Engineer: The target is a DinB-like domain-containing protein from Gemmatimonadota.

Target sequence: MDARIAPLLDILKLNTRLFLNCLDGVDDETAQRRPGDSINNMTFIALHLVDARCYLARYVGLDHENPYKHLEDVTSIDEMEEFPALAELRAAWSDVSERLVARFPALSDAVLGNESAQQFPVDDGTVLGGIAFLLEHEAFHIGQLALLRKHFGLGAMSYPG

Starting minibinder: NRAFRFIKKFYLKKYGTATDEEVERFIREMARKYGIEGDTVEELAEKLLEKFGFAIKAYQILN

The two are predicted to dock like this:
């Protein structure tokens, strides 16, 4: 395993757990409430996180089917007609996350050093830089889930360590 | 065109207004900047989306 992927694998595993911890005990009614007109609900943020992990899976070379591909052009909660259930989102998250955890140790130094075909808002234009951005991006959204969880009176998420 | 509409949503969010002419000009300038070639605005938009698609989506969802 490349020494540079090891800490990113640890972050991937941590974010996998924190996503689930943020949603623990949250029902669909609560998750679909918006705390204000300019704020996403928990379900939309969870959907985006699942979508992003499915993207990351393909980005690192997995042939992973995104169950929400029909929503790929949705960029605002106001475009949503119907929300998936959290149970469905948790299942999709766990599925793609298992594949990513297995995939990361197999990423070679040569692959990580390749120029990324996709452009991300980071200075490192390699595949490694893209992975780092995508993990940073999901931590940001997990923070939004944790905040909303507290806002709705469900307390702090479990955070090991 | 799907790619054009996707980029138009990004343009509107970033700049506050978005006519088709403004978005077309933006697409052609970005294509030139990144060496992307195509015969139509629609083709250029598709190629730009392929290169920047997730970053555009992330920006729109964050903002």
């Amino acid at each position: 395993m490349d020494a540079r992927i090891a800490p990113l694998l640890d972050i991937l595993k941590l974010n996998t757990r924190l996503f689930l911890n943020c949603l623990d005990g949250v029902d669909d009614e609560t998750a679909q409430r918006r705390p204000g007109d300019s704020i996403n609900n928990m379900t939309f943020i969870a959907l985006h996180l699942v979508d992003a992990r499915c993207y990351l899976a393909r980005y690192v070379g997995l042939d992973h089917e995104n169950p929400y591909k029909h929503l790929e052009d949705v960029t605002s909660i106001d475009e949503m007609e119907e929300f998936p259930a959290l149970a469905e989102l948790r299942a999709a998250w766990s599925d793609v996350s298992e594949r990513l955890v297995a995939r990361f140790p197999a990423l070679s130094d040569a692959v990580l050093g390749n120029e990324s075909a996709q452009q991300f808002p980071v200075d490192d234009g390699t595949v490694l830089g893209g992975i780092a951005f995508l993990l940073e991006h999901e931590a940001f959204h997990i923070g939004q889930l944790a905040l909303l969880r507290k806002h709705f009176g469900l307390g702090a998420m479990s955070y090991p360590g | 065109n799907r790619a054009f509409r996707f980029i138009k949503k990004f343009y509107l969010k970033k700049y506050g207004t978005a006519t088709d002419e403004e978005v077309e000009r933006f697409i052609r300038e970005m294509a030139r900047k990144y060496g992307i070639e195509g015969d139509t605005v629609e083709e250029l938009a598709e190629k730009l989306l392929e290169k920047f698609g997730f970053a555009i989506k992330a920006y729109q969802i964050l903002n």

Analyst: All structures and binding changes here are computed predictions, not laboratory measurements.

Engineer: The first trial pairs K9Y with F52N in the binder. What happens?

Analyst: The pair is predicted to diminish binding sharply, leaving no reliable pose. In the starting design, Lys9 on helix 1 hydrogen-bonds to the target's Thr75 and Asp73 backbone and forms a salt bridge with its Glu79. Phe52, on helix 3, rests against the target's Gln119. Either mutation could be responsible.

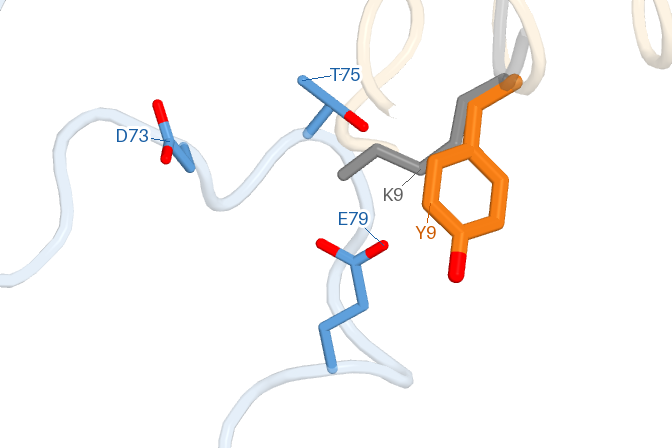
K9Y overlaid on the earlier pose near Asp73, Thr75 and Glu79, with the old side chain gray, the new one orange and target residues blue. Dashes in these pictures mark polar contacts in a single prediction; a bond that most other predictions lack is treated as absent in the text.

Engineer: What about A55Y, on helix 3?

Analyst: It is predicted to be tolerated, without gain. Alanine only grazes the target's Gln119 and Pro121. Tyrosine packs against that proline, but the binder's Phe54 loses contact with the target's His48, perhaps cancelling any benefit.

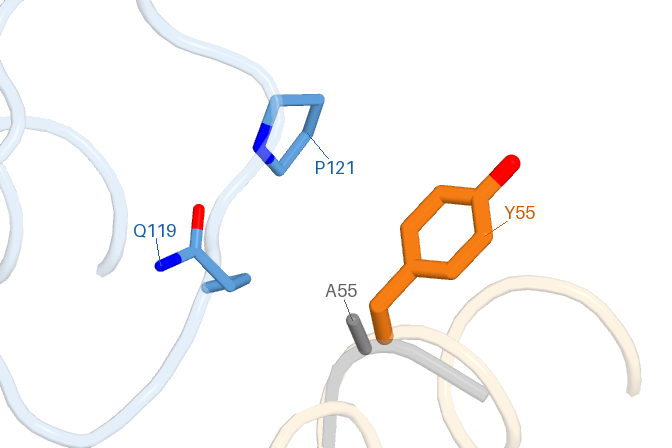
A55Y beside the target's Gln119 and Pro121.

Engineer: And K9L on its own?

Analyst: This is a far poorer predicted binder, with no dependable pose. Leucine has neither the charge to pair with the target's Glu79 nor a side-chain hydrogen-bond donor, which probably explains the loss.

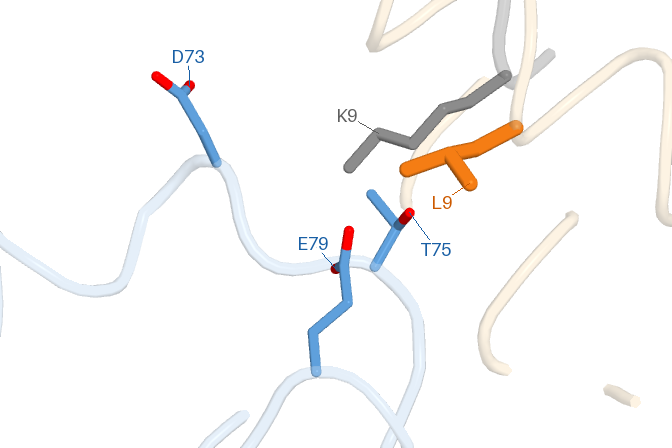
K9L with the target's Asp73, Thr75 and Glu79.

Engineer: How does R2Y fare, at the start of helix 1?

Analyst: It is predicted to be damaging, and the binder's placement becomes uncertain. Arg2 lies against the target's Asp73 and forms a salt bridge with it. Neutral tyrosine cannot, so positive charge seems useful beside this acidic loop.

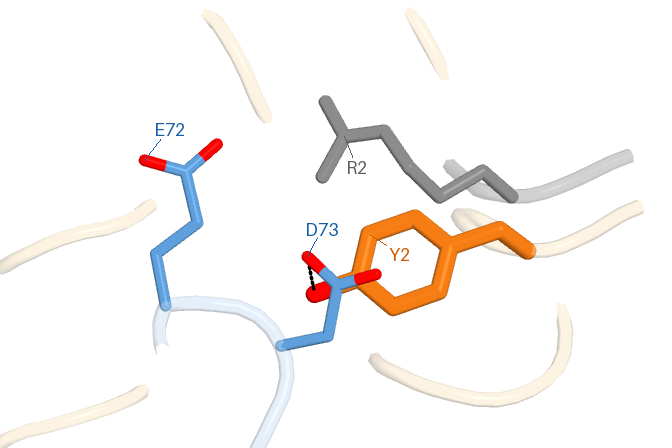
R2Y near the target's Glu72 and Asp73.

Engineer: What does I61R do, late in helix 3?

Analyst: Predicted binding is essentially unchanged. Like isoleucine, arginine packs against the target's Phe44, His48 and Thr75. It adds a salt bridge to the target's Asp51 and hydrogen bonds to its Asn40, His48 and Val74, while the binder's Leu62 loses the target's His141. The cost of partly burying a charge may offset the new bonds, and the starting sequence remains the working design.

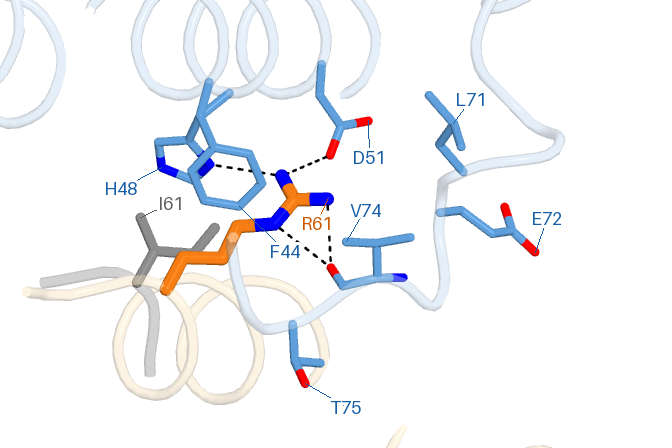
I61R among the target's Phe44, His48, Asp51, Val74 and Thr75.

Engineer: Suppose K51L and L62Y go in together.

Analyst: They are predicted to diminish binding, and no convincing pose emerges. Lys51 originally makes a backbone-to-backbone hydrogen bond with the target's Gln119, and Leu62 sits against the target's Phe140 and His141. Tyrosine might crowd those rings, but this trial cannot separate the two mutations.

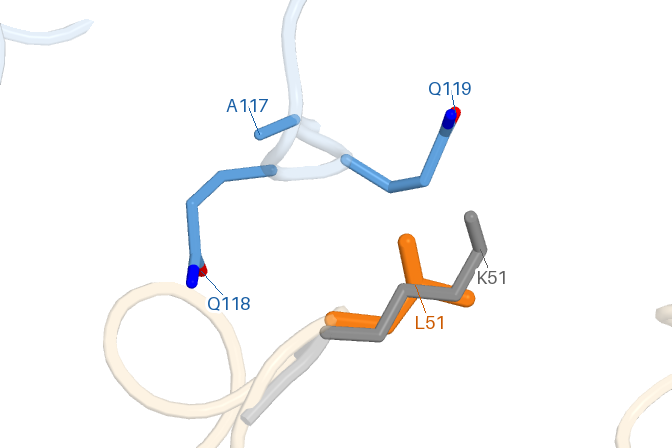
K51L beside the target's Ala117, Gln118 and Gln119.

Engineer: And K51E with F54P?

Analyst: That combination is predicted to be severely damaging, with no trustworthy pose. Phe54 normally nestles among the target's His48, Ala52, Tyr55, Phe120, Leu134 and His137. Proline removes the aromatic ring and may distort helix 3, though the charge reversal at binder position 51 could also contribute.

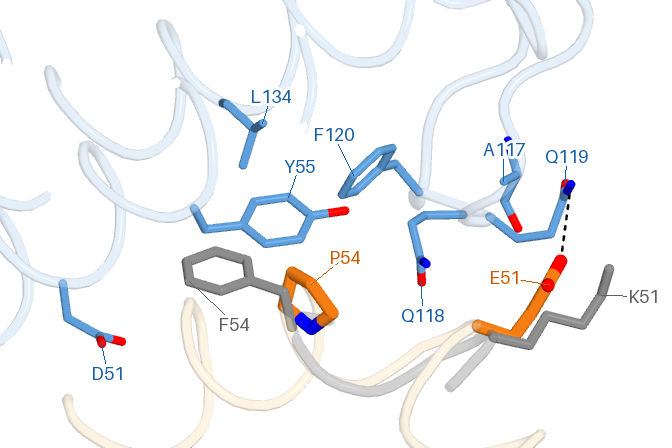
F54P and K51E near the target's Tyr55, Gln119, Phe120 and Leu134.

Engineer: What comes of L62Q?

Analyst: It is predicted to boost binding and enters the working design. Glutamine keeps leucine's contact with the target's Phe140 but not His141, and the binder's Phe54 loses the target's His48. These losses don't explain the gain, though a neutral polar group may suit this spot near the binder's end.

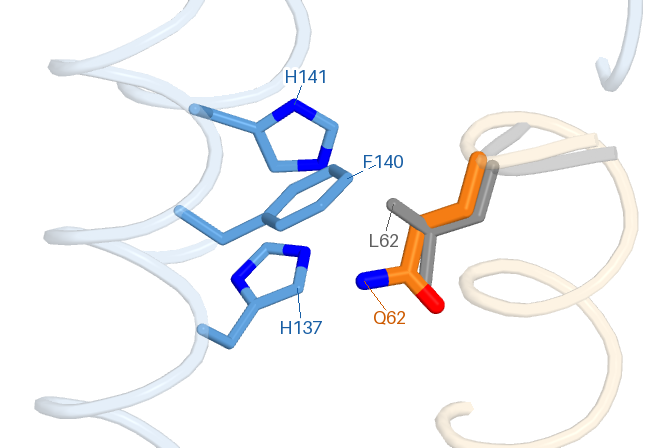
L62Q with the target's His137, Phe140 and His141.

Engineer: Next is I56M, also on helix 3.

Analyst: The result is a much better predicted binder, so Met56 is carried forward. Neither residue touches the target consistently, although the binder's Lys9 now packs against the target's Glu79. The effect may be indirect, with flexible methionine helping the binder's helices settle together.

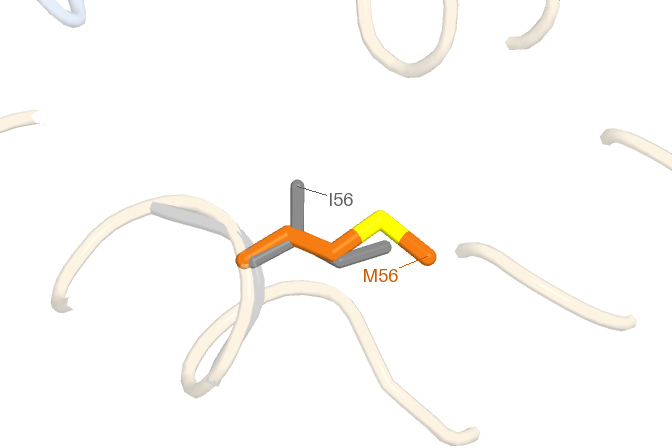
I56M, with no target residue close enough to show.

Engineer: Does K9R change anything?

Analyst: It is predicted to diminish binding. Arginine retains the hydrogen bonds to the target's Asp73 and Thr75 and the salt bridge to its Glu79, but loses lysine's packing against the latter two. Charge alone seems insufficient; the slimmer lysine may fit better.

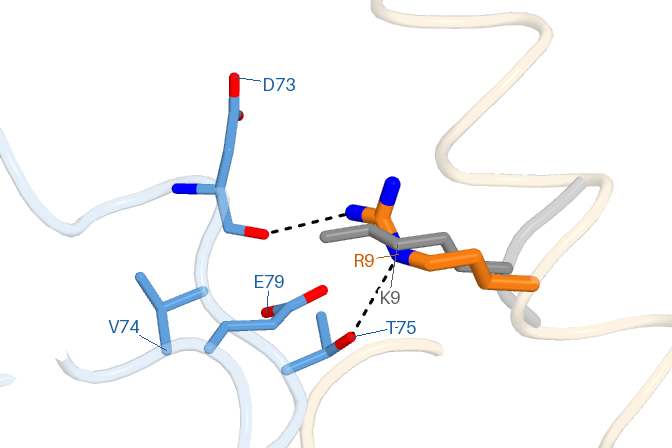
K9R beside the target's Asp73, Val74, Thr75 and Glu79.

Engineer: How about K51L combined with F54H?

Analyst: This makes a poorer predicted binder. Leu51 preserves lysine's backbone bond and packing with the target's Gln119. His54 keeps the target's Tyr55 and picks up its Gln118, but gives up phenylalanine's contacts with Ala52, Phe120, Phe133, Leu134 and His137. A polar ring in that largely hydrophobic pocket is the likelier cause, though it isn't isolated here.

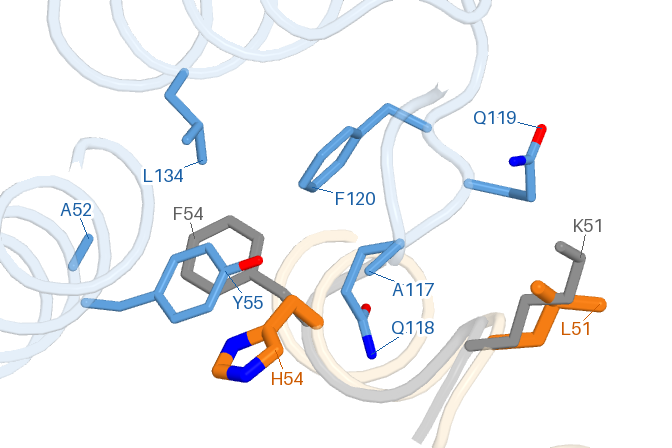
F54H and K51L near the target's Tyr55, Gln118, Gln119 and Phe120.

Engineer: And E50D?

Analyst: It is predicted to be neutral and isn't kept. Both residues hydrogen-bond to the target's Gln118 through their own backbone, so shortening the side chain probably matters little.

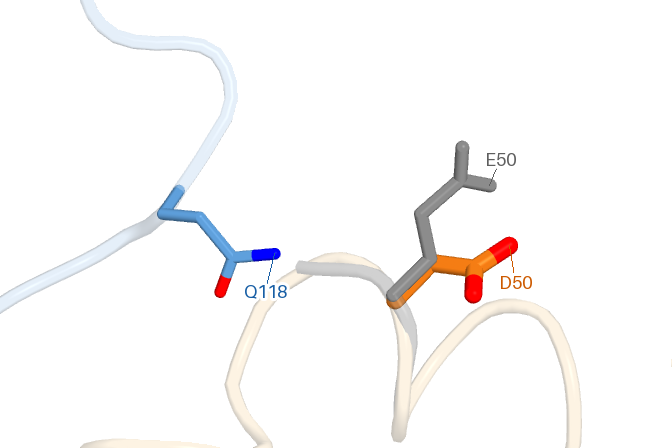
E50D next to the target's Gln118.

Engineer: What happens with I61K?

Analyst: Predicted binding falls steeply. Lysine keeps isoleucine's packing and its backbone bond to the target's Asn40, and adds a bond to the target's Val74 backbone. Elsewhere, the binder's Gln62 gains a bond to the target's Gln144, while Gln60 loses its bond to the target's Thr75 and Lys9 its packing on Glu79. Unlike arginine earlier, lysine makes no salt bridge with the target's Asp51, so its charge may be poorly compensated.

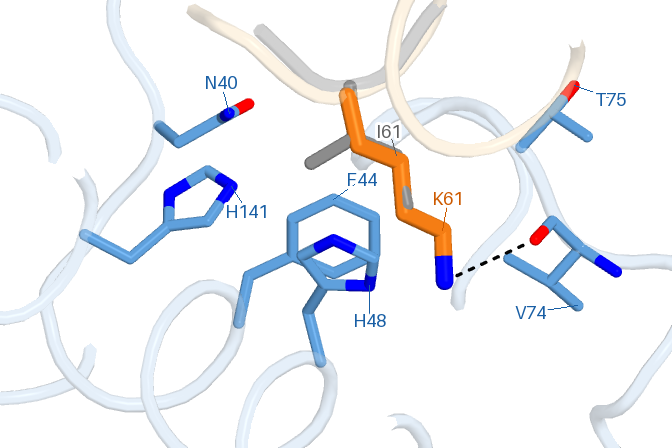
I61K among the target's Asn40, Phe44, His48, Val74 and Thr75.

Engineer: Now take F52I with Q60M.

Analyst: Together they are predicted to be advantageous, and both join the working design. Ile52 only brushes the target's Gln119, which now meets Tyr34 from the binder's helix 2. Met60 packs against the target's Thr75 without glutamine's hydrogen bond, and the binder's Lys9 loses its packing on the target's Glu79. Nonpolar contact may suffice at position 60, but neither mutation can take sole credit.

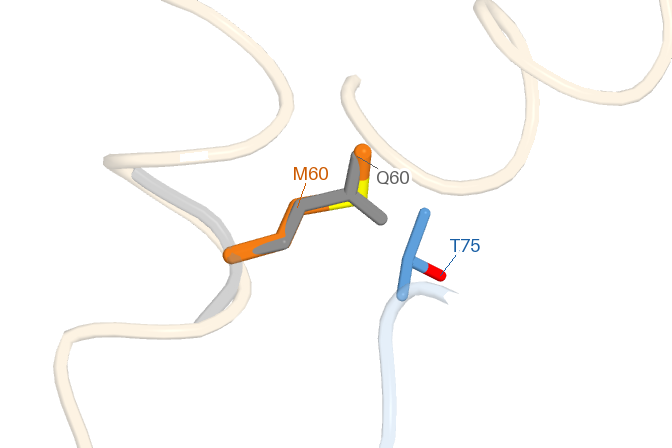
Q60M against the target's Thr75.

Engineer: What about F54L plus I61H?

Analyst: The pair is predicted to be highly damaging, and the pose becomes unreliable. It alters both Phe54 in the target's hydrophobic pocket and Ile61 against the target's Phe44, His48 and Thr75. Either anchor could be suffering.

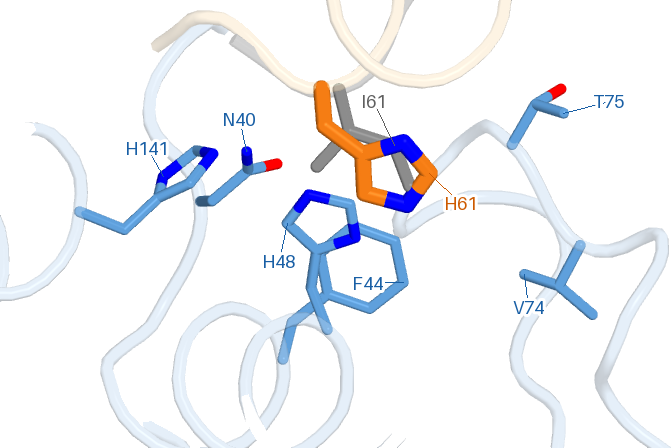
I61H near the target's Asn40, Phe44, His48 and Thr75.

Engineer: And F54L alone?

Analyst: It too is a far poorer predicted binder. Leucine touches the target's Tyr55 and Gln118, losing its Ala52, Phe120, Phe133, Leu134 and His137. Being hydrophobic is apparently not enough; the pocket seems to need phenylalanine's larger, flat ring. This could account for the previous trial's loss, leaving I61H's own effect unknown.

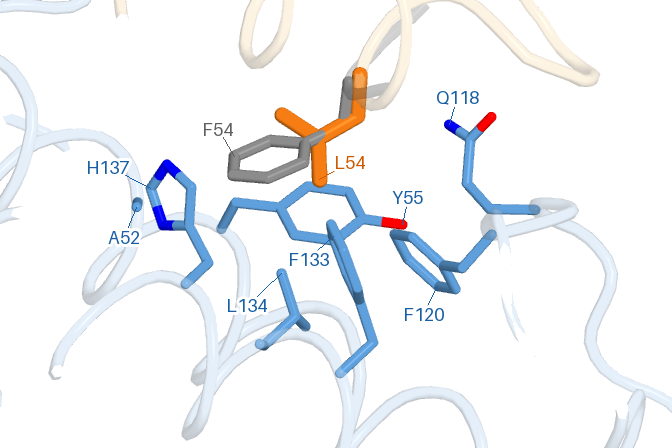
F54L with the target's Tyr55, Gln118, Phe120, Phe133, Leu134 and His137.

Engineer: How do F6Y and I52F fare together?

Analyst: They are predicted to be tolerated, with no advantage, so the working design stands. Tyr6, on helix 1, packs against the target's Asp73 and Thr75 just as phenylalanine does. Restored Phe52 regains the target's Gln119 as the binder's Tyr34 loses it, which looks like an even trade. The binder's Lys57 also picks up the target's His48.

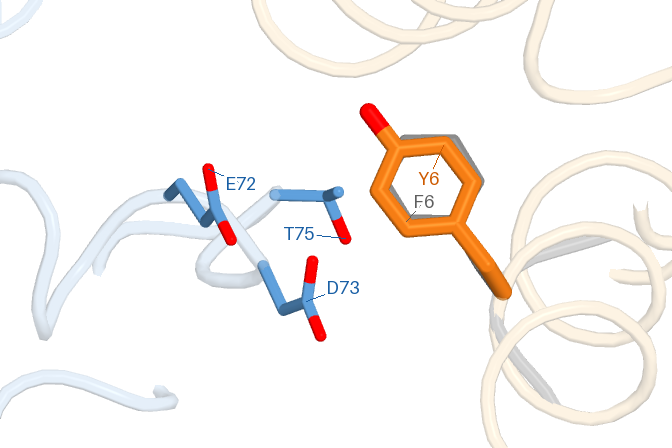
F6Y beside the target's Glu72, Asp73 and Thr75.

Engineer: And M60A with Q62E?

Analyst: These are predicted to diminish binding. Ala60 still touches the target's Thr75, but offers less surface than methionine. Glu62 stays against the target's Phe140 and bonds to its Gln144 by side chain rather than backbone. The binder's Lys9 loses its hydrogen bond to the target's Thr75 while regaining packing on Glu79. Reduced bulk, added negative charge or both may be responsible.

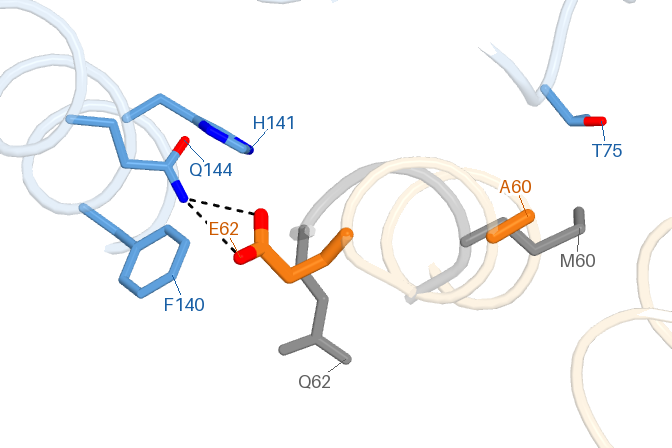
M60A and Q62E near the target's Thr75, Phe140, His141 and Gln144.

Engineer: Which design comes out best overall?

Analyst: The one carrying F52I, I56M, Q60M and L62Q. It is a far better predicted binder than the start, with a confidently modelled interface.

Final sequence: NRAFRFIKKFYLKKYGTATDEEVERFIREMARKYGIEGDTVEELAEKLLEKIGFAMKAYMIQN

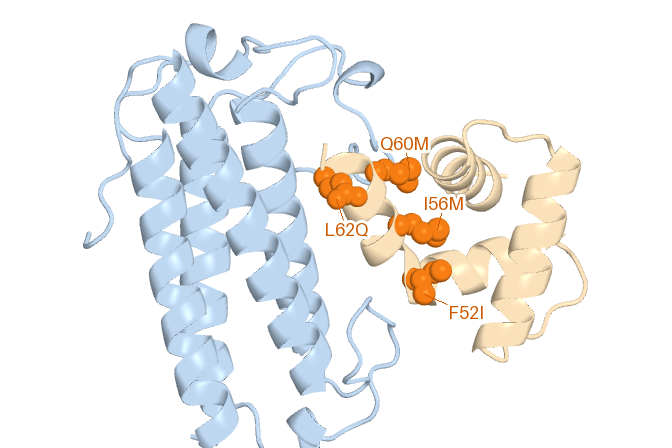
The final complex, with the target pale blue, the binder pale orange and side chains that differ from the start as orange spheres.

Engineer: So what does this target want from a binder?

Analyst: The predictions favor phenylalanine at binder position 54, filling the pocket around the target's Tyr55, Phe120, Phe133 and Leu134, and isoleucine at 61 against its Phe44 and His48, with arginine tolerated there. They favor positive binder residues facing the target's acids: Arg2 at Asp73, Lys9 at Glu79 and, though never varied, Lys57 at Asp51.

Glutamine suits binder position 62, beside the target's Phe140, and methionine suits 56, away from direct contact. Met60, against the target's Thr75, is supported only in combination. Binder positions 6, 50, 52 and 55 accept the alternatives tried, and 50 and 51 hold the target's Gln118 and Gln119 largely through backbone bonds.

The predictions argue against smaller or polar residues at binder position 54, lysine at 61, losing the charge at 2 or 9, and even arginine in place of Lys9.